# Mutating a minibinder against ATP synthase subunit delta

The target is ATP synthase subunit delta from Buchnera aphidicola subsp. Schizaphis graminum.

Target sequence: MSVLDTIARPYAKAIFELAIENQSIEKWKKTLIFINEIIRSKKIEKFLSGSLSPSYLSSFFIFVAGDHIDKDARNLIKLLAENQRFKIFNNILRQFLKLETSYQGNTIIELISAYSLQEHEIIDIRCILQKIFLSKIKFIYKIDHQILDGIIIKKADTVFDFSVRSYLKQLSDVLNF

Starting minibinder: HESEEAADQRLYQLMINALEGWRRRVAKGEATDEQLLAAARALPLLQQFVAQNPTANQKLRERLAEFKATVEANQ

Co-folded model of the target and the binder:
């Protein structure tokens, strides 16, 4: 991680937290990509190296961006101008995209079994887990021959140890479906 | 693989679009006093940018001249 990435990360985190709070992650991603397209120009870079006041600098970017940005994005541009952080905007975008990847809405589930699961077993497990987590399920399949019979289901650091068919029935009964 | 010239032309087109959008808002009577003030602040910076970039296309220069006249008329 570069020094610029380290400086950029607090900005990216603040933007991402606002995006979560307002349920606007995709909108913010598109907005940040758009602003980066403006800032990436060599002509703009040379222009920014002058001694412009923060208020005039922010007014320039806000005008050029026009209706492509909302009030929150205009406030971000003002903040970046005040702190002289436009030169690290690419790093801010990169750090935001890393946070988005880590946050991803899919629930990642490891399925560990002694032998390959049949497709109907995978479908059943997926349906049950979708009802529990209210999200799309992405499976990572692992074979571990040290397991005599059954299935281990992992979500992050939480481990569930079930036999294949008995566990599916038990899980369904606990959920009272 | 985008050339520097292609990137410059895209930037100039973005500026043209912003100037045209501003004109439409003023023509519709939809510009607030705050928006008019912001435009007055942006005008000298846009003029400075074009002066520093002599390869800026003719359409951008024309739209900037029209913008200047509009801003000055609303002072």
């Amino acid at each position: 991680m570069s020094v610029l990435d380290t400086i950029a990360r607090p900005y990216a985190k603040a933007i991402f937290e606002l995006a979560i709070e307002n349920q606007s992650i995709e909108k913010w991603k598109k907005t940040l990509i758009f602003i980066n397209e403006i800032i990436r120009s060599k002509k703009i870079e040379k222009f920014l190296s002058g001694s412009l006041s923060p208020s005039y600098l922010s007014s320039f970017f806000i005008f050029v961006a026009g209706d492509h940005i909302d009030k929150d994005a205009r406030n971000l541009i003002k903040l970046l101008a005040e702190n002289q952080r436009f030169k690290i905007f690419n790093n801010i975008l990169r750090q935001f995209l890393k946070l988005e990847t880590s946050y991803q809405g899919n629930t990642i589930i490891e399925l560990i079994s002694a032998y390959s699961l049949q497709e109907h077993e995978i479908i059943d497990i997926r349906c049950i887990l979708q009802k529990i987590f209210l999200s799309k399920i992405k499976f990572i399949y692992k074979i571990d021959h040290q397991i005599l019979d059954g299935i281990i289901i992992k979500k992050a650091d939480t481990v569930f140890d079930f036999s294949v068919r008995s566990y599916l029935k038990q899980l369904s009964d606990v959920l009272n479906f | 693989h985008e050339s520097e010239e292609a990137a410059d032309q895209r930037l100039y087109q973005l500026m043209i679009n912003a100037l045209e959008g501003w004109r439409r808002r003023v023509a519709k009577g939809e510009a607030t006093d705050e928006q008019l003030l912001a435009a007055a602040r942006a005008l000298p910076l846009l003029q400075q940018f074009v002066a520093q970039n002599p390869t800026a296309n003719q359409k951008l220069r024309e739209r900037l001249a029209e913008f200047k006249a509009t801003v000055e008329a609303n002072q």

All structures and changes in binding described here come from computation, and none has been measured.

## Trial 1: Ala18Val

True or false: relative to the starting design, Ala18Val would favor binding. False; it is predicted to disfavor binding strongly.

On the binder's first helix, Ala18 sits against the target's Phe63 and Val64. Valine keeps only Phe63, while the binder's Trp22 and Arg41 lose their contacts with target Phe63 and Tyr56, respectively. The space probably fits little more than a methyl group, so a branched side chain disturbs the surrounding packing. The starting design remains the current lead.

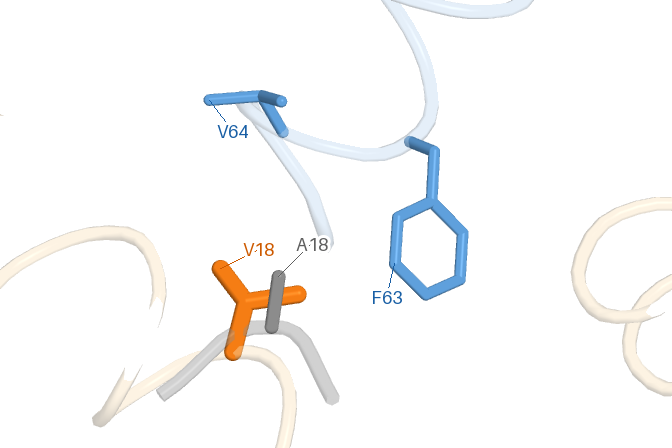
Ala18Val beside target Phe63 and Val64, with the old side chain in gray, the new one in orange and target residues in blue. Here and below, any dashes link polar atoms that lie close in one sampled model; the text follows the consensus of the predictions, so the two can differ.

## Trial 2: Glu66Lys

Should Glu66Lys be avoided? Not necessarily; its computed effect is about neutral.

This mutation reverses a charge on the binder's third helix, where neither side chain makes lasting contact with the target. Elsewhere, binder Tyr12 meets target Lys43, and binder Trp22 forms a hydrogen bond to the backbone of target Phe63, without evident benefit. The current lead keeps Glu66.

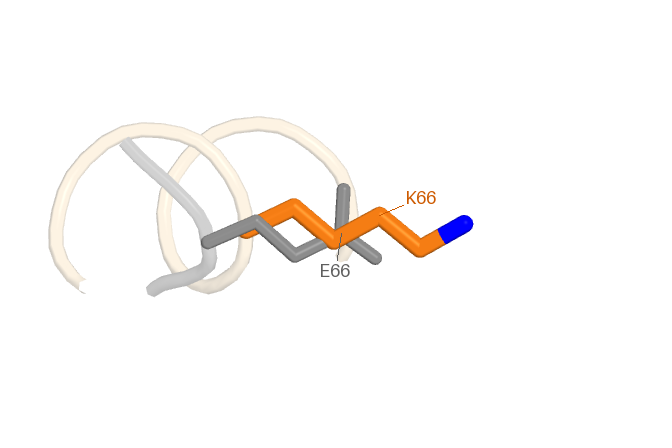
Glu66Lys, with no target residue near enough to be drawn.

## Trial 3: Gln48Met

Does the Gln48Met variant bind more tightly than the current lead? No, modelled binding is essentially unchanged.

Gln48, on the binder's second helix, rests against the target's Phe47, and methionine does the same. A nonpolar side chain might seem the better partner for an aromatic ring, but it finds no additional contact here. Gln48 stays.

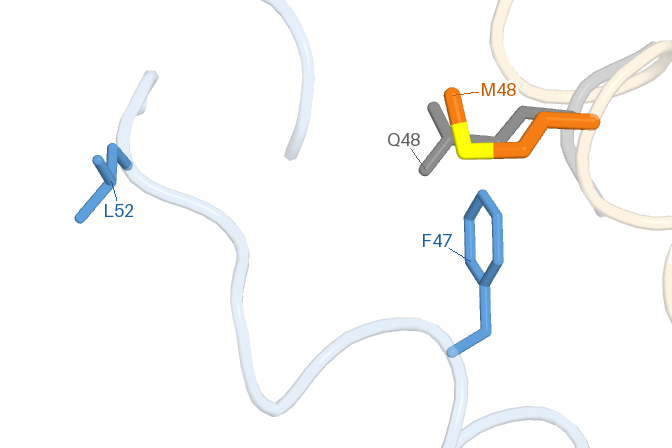
Gln48Met with the target's Phe47 and Leu52.

## Trial 4: Leu19Asp

Is the Leu19Asp version a better binder than the current lead? No, it is predicted to be a far poorer one.

Leu19, on the binder's first helix, helps surround the target's Phe63. The aspartate variant cannot be placed reliably on the target, so its contacts are unknown. A likely cause is the cost of stripping water from a charged group to bury it beside a nonpolar ring. Leu19 is retained.

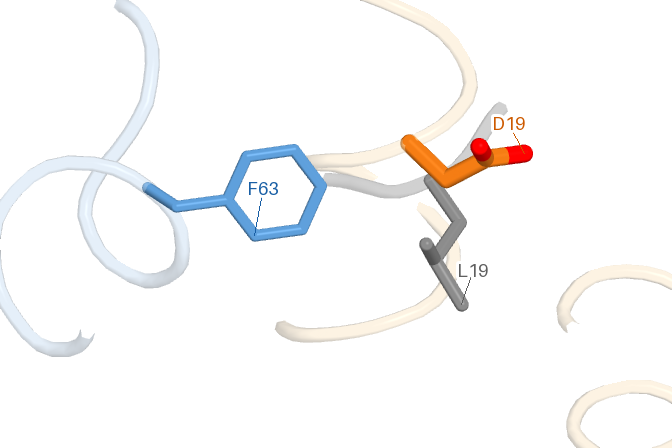
Leu19Asp next to the target's Phe63.

## Trial 5: Asp8Gln

Does Asp8Gln give a better binder, a worse one or an equivalent? A worse one, according to the prediction.

Asp8, early in the binder's first helix, lies against the target's Lys43 and forms a salt bridge with it. Neutral glutamine only grazes that lysine. The binder's Asn53 gains a hydrogen bond to it, which apparently does not replace the lost charge pair. The current lead keeps Asp8.

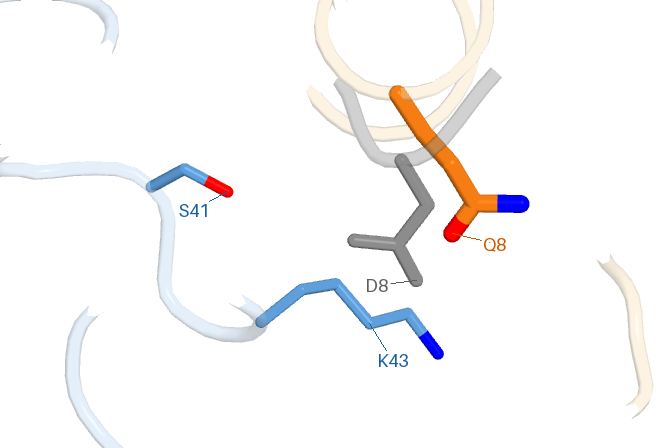
Asp8Gln near the target's Ser41 and Lys43.

## Trial 6: Leu45Met

True or false: relative to the current lead, Leu45Met would favor binding. True; predicted binding improves.

From the binder's second helix, Leu45 fits among the target's Phe47, Leu52, Tyr56 and Phe60. Methionine keeps these partners and also reaches target Leu57. In addition, binder Glu4 meets target Lys42, and binder Pro44 meets target Tyr56. A longer, more flexible side chain may suit this hydrophobic pocket, though the gain could also depend on those surrounding adjustments. This variant becomes the current lead.

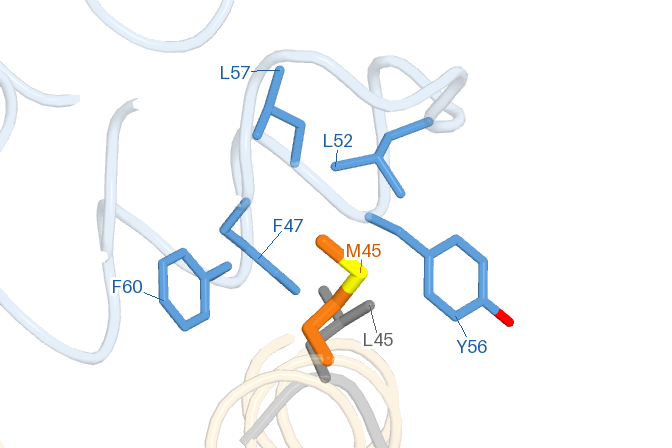
Leu45Met among the target's Phe47, Leu52, Tyr56, Leu57 and Phe60.

## Trial 7: Leu46Ile

Should Leu46Ile be avoided? Yes, computed binding drops.

At this position on the binder's second helix, both isomers touch the target's Phe60 and Phe63. With isoleucine, binder Ala39 gains contact with target Phe63, but binder Met45 no longer reaches target Leu57. Branching closer to the backbone may shift the local fit even though the chemistry hardly changes. Leu46 stays.

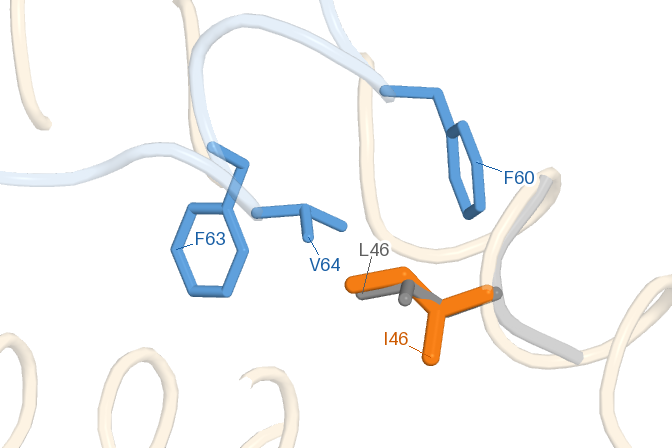
Leu46Ile with the target's Phe60, Phe63 and Val64.

## Trial 8: Thr55Asp

Does the Thr55Asp variant bind more tightly than the current lead? Yes, it is expected to bind more tightly.

Thr55, in a binder loop, only brushes the target's Lys43, whereas aspartate forms a salt bridge with it. The binder's Tyr12 also settles against that lysine, and its Asn53 adds a hydrogen bond. The negative charge plausibly strengthens a polar network around the lysine, which already pairs with binder Asp8. Asp55 joins Met45 in the current lead.

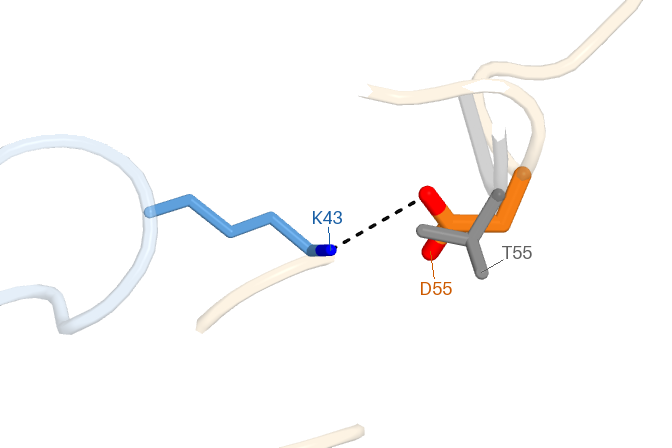
Thr55Asp beside the target's Lys43.

## Trial 9: Ala42Thr

Would you judge the Ala42Thr version a better binder than the current lead? It is modelled as a poorer one.

Ala42, on the binder's second helix, lies against the target's Ser59 and Phe63. Threonine keeps only Phe63. Nearby, binder Pro44 parts from target Tyr56, and binder Met45 from target Leu52. As at binder position 18, a branched residue seems too bulky for a closely fitted spot. Ala42 is retained.

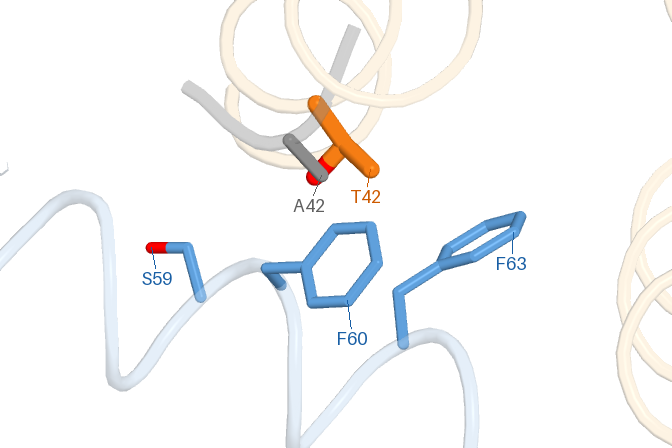
Ala42Thr with the target's Ser59, Phe60 and Phe63.

## Trial 10: Asn53Glu

Is the binder better, worse or equivalent with Asn53Glu? It is predicted to be much worse.

The binder's loop residue Asn53 touches the target's Lys43 and forms a hydrogen bond with it. Glutamate stays in contact and trades that bond for a salt bridge, so the contacts alone do not explain the drop. One possibility is that another negative charge is unwelcome where binder Asp8 and Asp55 already share the lysine. Asn53 stays.

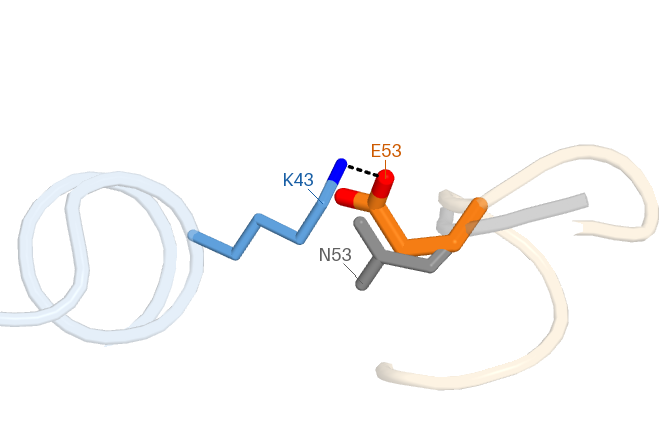
Asn53Glu next to the target's Lys43.

## Trial 11: Leu11Ile

True or false: relative to the current lead, Leu11Ile would favor binding. False; binding is expected to be largely unaffected.

Leu11, on the binder's first helix, touches the target's Ile44. Isoleucine keeps that contact and adds target Ile38 and Ser41. Either hydrophobic shape appears adequate, a reminder that touching more residues need not improve a design. The current lead keeps Leu11.

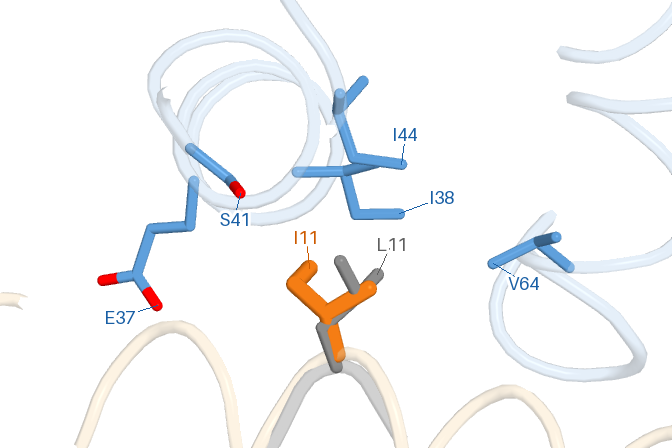
Leu11Ile with the target's Glu37, Ile38, Ser41, Ile44 and Val64.

## Trial 12: Arg41Val

Should Arg41Val be avoided? Yes, modelled binding falls sharply.

Arg41, on the binder's second helix, leans on the target's Tyr56. Valine touches that tyrosine and target Ser59, but the binder's Pro44, Met45 and Phe49 lose contact with target Tyr56, Leu52 and Phe60, respectively. Valine is short and less suited to helices than arginine, so it may unsettle the packing along this whole stretch. Arg41 is retained.

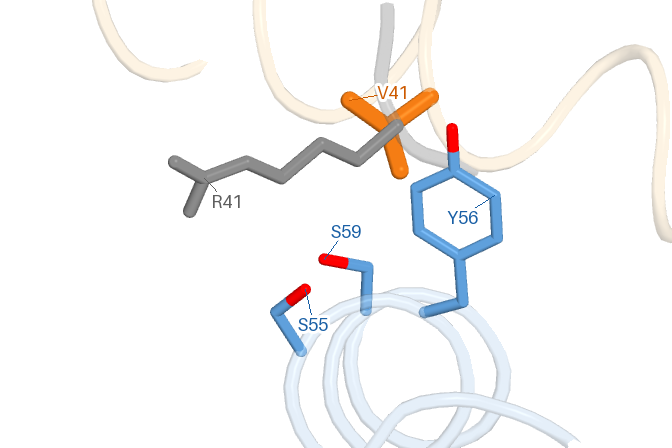
Arg41Val near the target's Ser55, Tyr56 and Ser59.

## Trial 13: Phe49Pro

Does the Phe49Pro variant bind more tightly than the current lead? No; predicted binding is far weaker.

Phe49, late in the binder's second helix, spreads across the target's Lys43, Ile44, Phe47 and Phe60. Proline offers only a backbone hydrogen bond to that lysine, which also loses its contacts with binder Asp8 and Tyr12. New contacts from the binder's first helix to target Arg40 and Ser41 do not compensate. Removing the aromatic ring and distorting the helix probably both contribute. Phe49 stays.

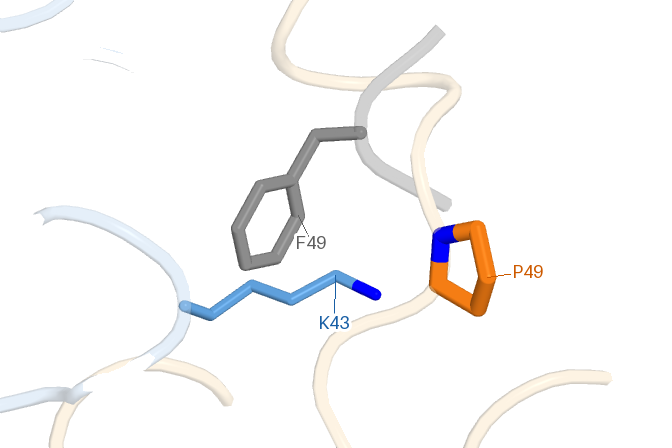
Phe49Pro beside target Lys43, with the old binder laid onto the new pose.

## Trial 14: Ala38Thr

Is the Ala38Thr version a better binder than the current lead? Yes, it is computed to be the better binder.

Ala38, on the binder's second helix, scarcely reaches the target's Ser59, while threonine rests against it. Binder Arg41 also meets that serine, binder Trp22 forms a hydrogen bond to the backbone of target Phe63, and binder Glu34 makes a salt bridge with target Lys78. Binder Phe49, however, loses target Phe60. This alanine seems to have spare room beside it, which a small polar side chain can fill. Thr38 joins Met45 and Asp55 in the current lead.

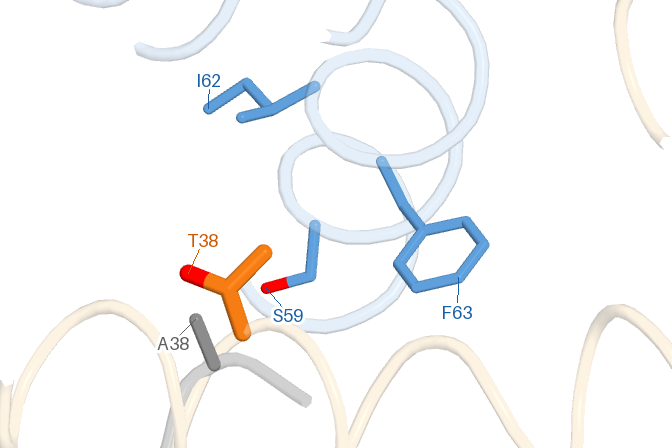
Ala38Thr with the target's Ser59, Ile62 and Phe63.

## Trial 15: Gln48Tyr

How does Gln48Tyr compare with the current lead: better, worse or equivalent? About equivalent in predicted binding.

Tyrosine lies against the target's Phe47, just as glutamine does. Binder Trp22 loses its hydrogen bond to target Phe63, and binder Arg41 loses contact with target Ser55, at no evident net cost. Together with the methionine variant, this suggests a tolerant site on the second helix. Gln48 is retained.

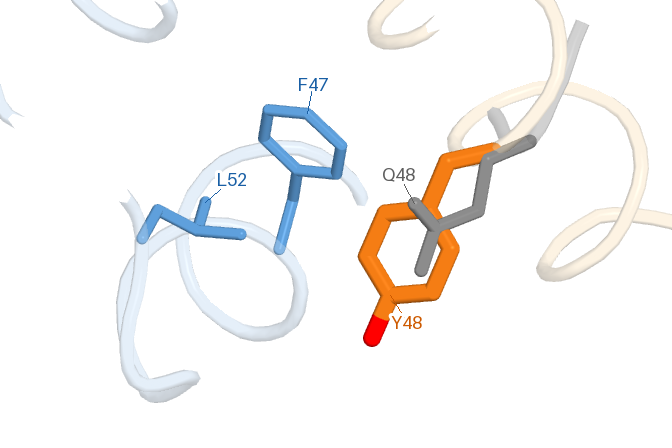
Gln48Tyr beside the target's Phe47 and Leu52.

## Trial 16: Met45Leu

True or false: relative to the current lead, Met45Leu would favor binding. False; computed binding stays about the same.

Restoring leucine gives up the target's Leu57 but keeps the rest of the pocket. Binder Gln52 gains target Phe47, and binder Met15 loses target Phe60. Methionine's earlier advantage is not seen now that the binder carries Thr38 and Asp55, so it may depend on context, and reaching target Leu57 is no guarantee of a gain. Met45 stays.

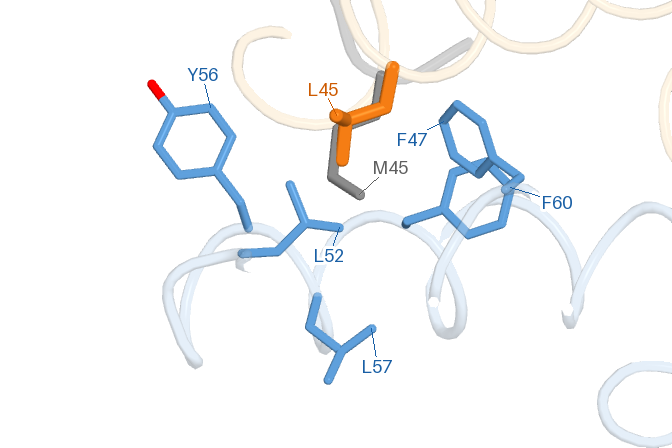
Met45Leu among the target's Phe47, Leu52, Tyr56, Leu57 and Phe60.

## Trial 17: Met45Phe

Should Met45Phe be avoided? Not necessarily; it is predicted to be roughly neutral.

Phenylalanine keeps the target's Phe47, Leu52, Leu57 and Phe60, and exchanges Tyr56 for Ile44. The binder's first helix gains contacts with target Ile38, Arg40 and Ser41, while its Leu14 and Met15 leave target Val64 and its Trp22 loses the hydrogen bond to target Phe63. These shifts may cancel out, and the pocket appears to accept several large hydrophobic shapes. The current lead keeps Met45.

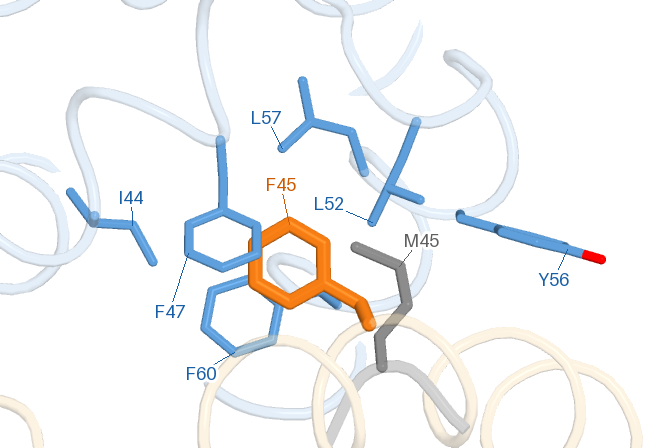
Met45Phe among the target's Ile44, Phe47, Leu52, Tyr56, Leu57 and Phe60.

## The resulting design

The best design in the series carries Ala38Thr, Leu45Met and Thr55Asp. It is predicted to bind far better than the starting design, and its interface is modelled with confidence.

Final sequence: HESEEAADQRLYQLMINALEGWRRRVAKGEATDEQLLTAARALPMLQQFVAQNPDANQKLRERLAEFKATVEANQ

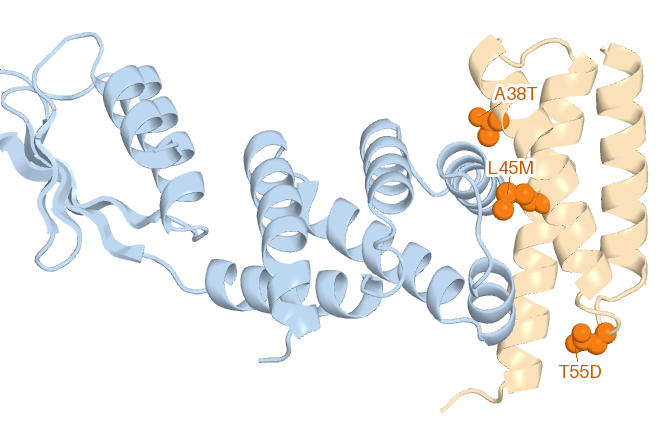
The whole final complex, with the target in pale blue, the binder in pale orange and the side chains that differ from the start as orange spheres.

## What this target wants from a binder

The predictions favor a closely fitted hydrophobic face. The binder's Ala18, Leu19, Trp22, Ala42, Leu46 and Phe67 surround target Phe63, while its Leu11, Leu14, Met15, Met45 and Phe49 cover the adjoining nonpolar surface. Among the residues tried, binder positions 18 and 42 do best with alanine, 19 and 46 with leucine, and 49 with phenylalanine. Position 45 accepts methionine, leucine or phenylalanine in the final context, and positions 11 and 48 also allow some variety.

Around that face, the predictions favor specific polar partners. Target Lys43 is best served by aspartates at binder positions 8 and 55 with a neutral asparagine at 53. Target Tyr56 and Ser59 are suited by a long arginine at binder position 41 and a small threonine at 38.

The mutations predicted to hurt are branched residues at binder positions 18, 41 and 42, isoleucine at 46, a negative charge at 19 or 53, loss of the charge at 8, and proline in place of the aromatic ring at 49.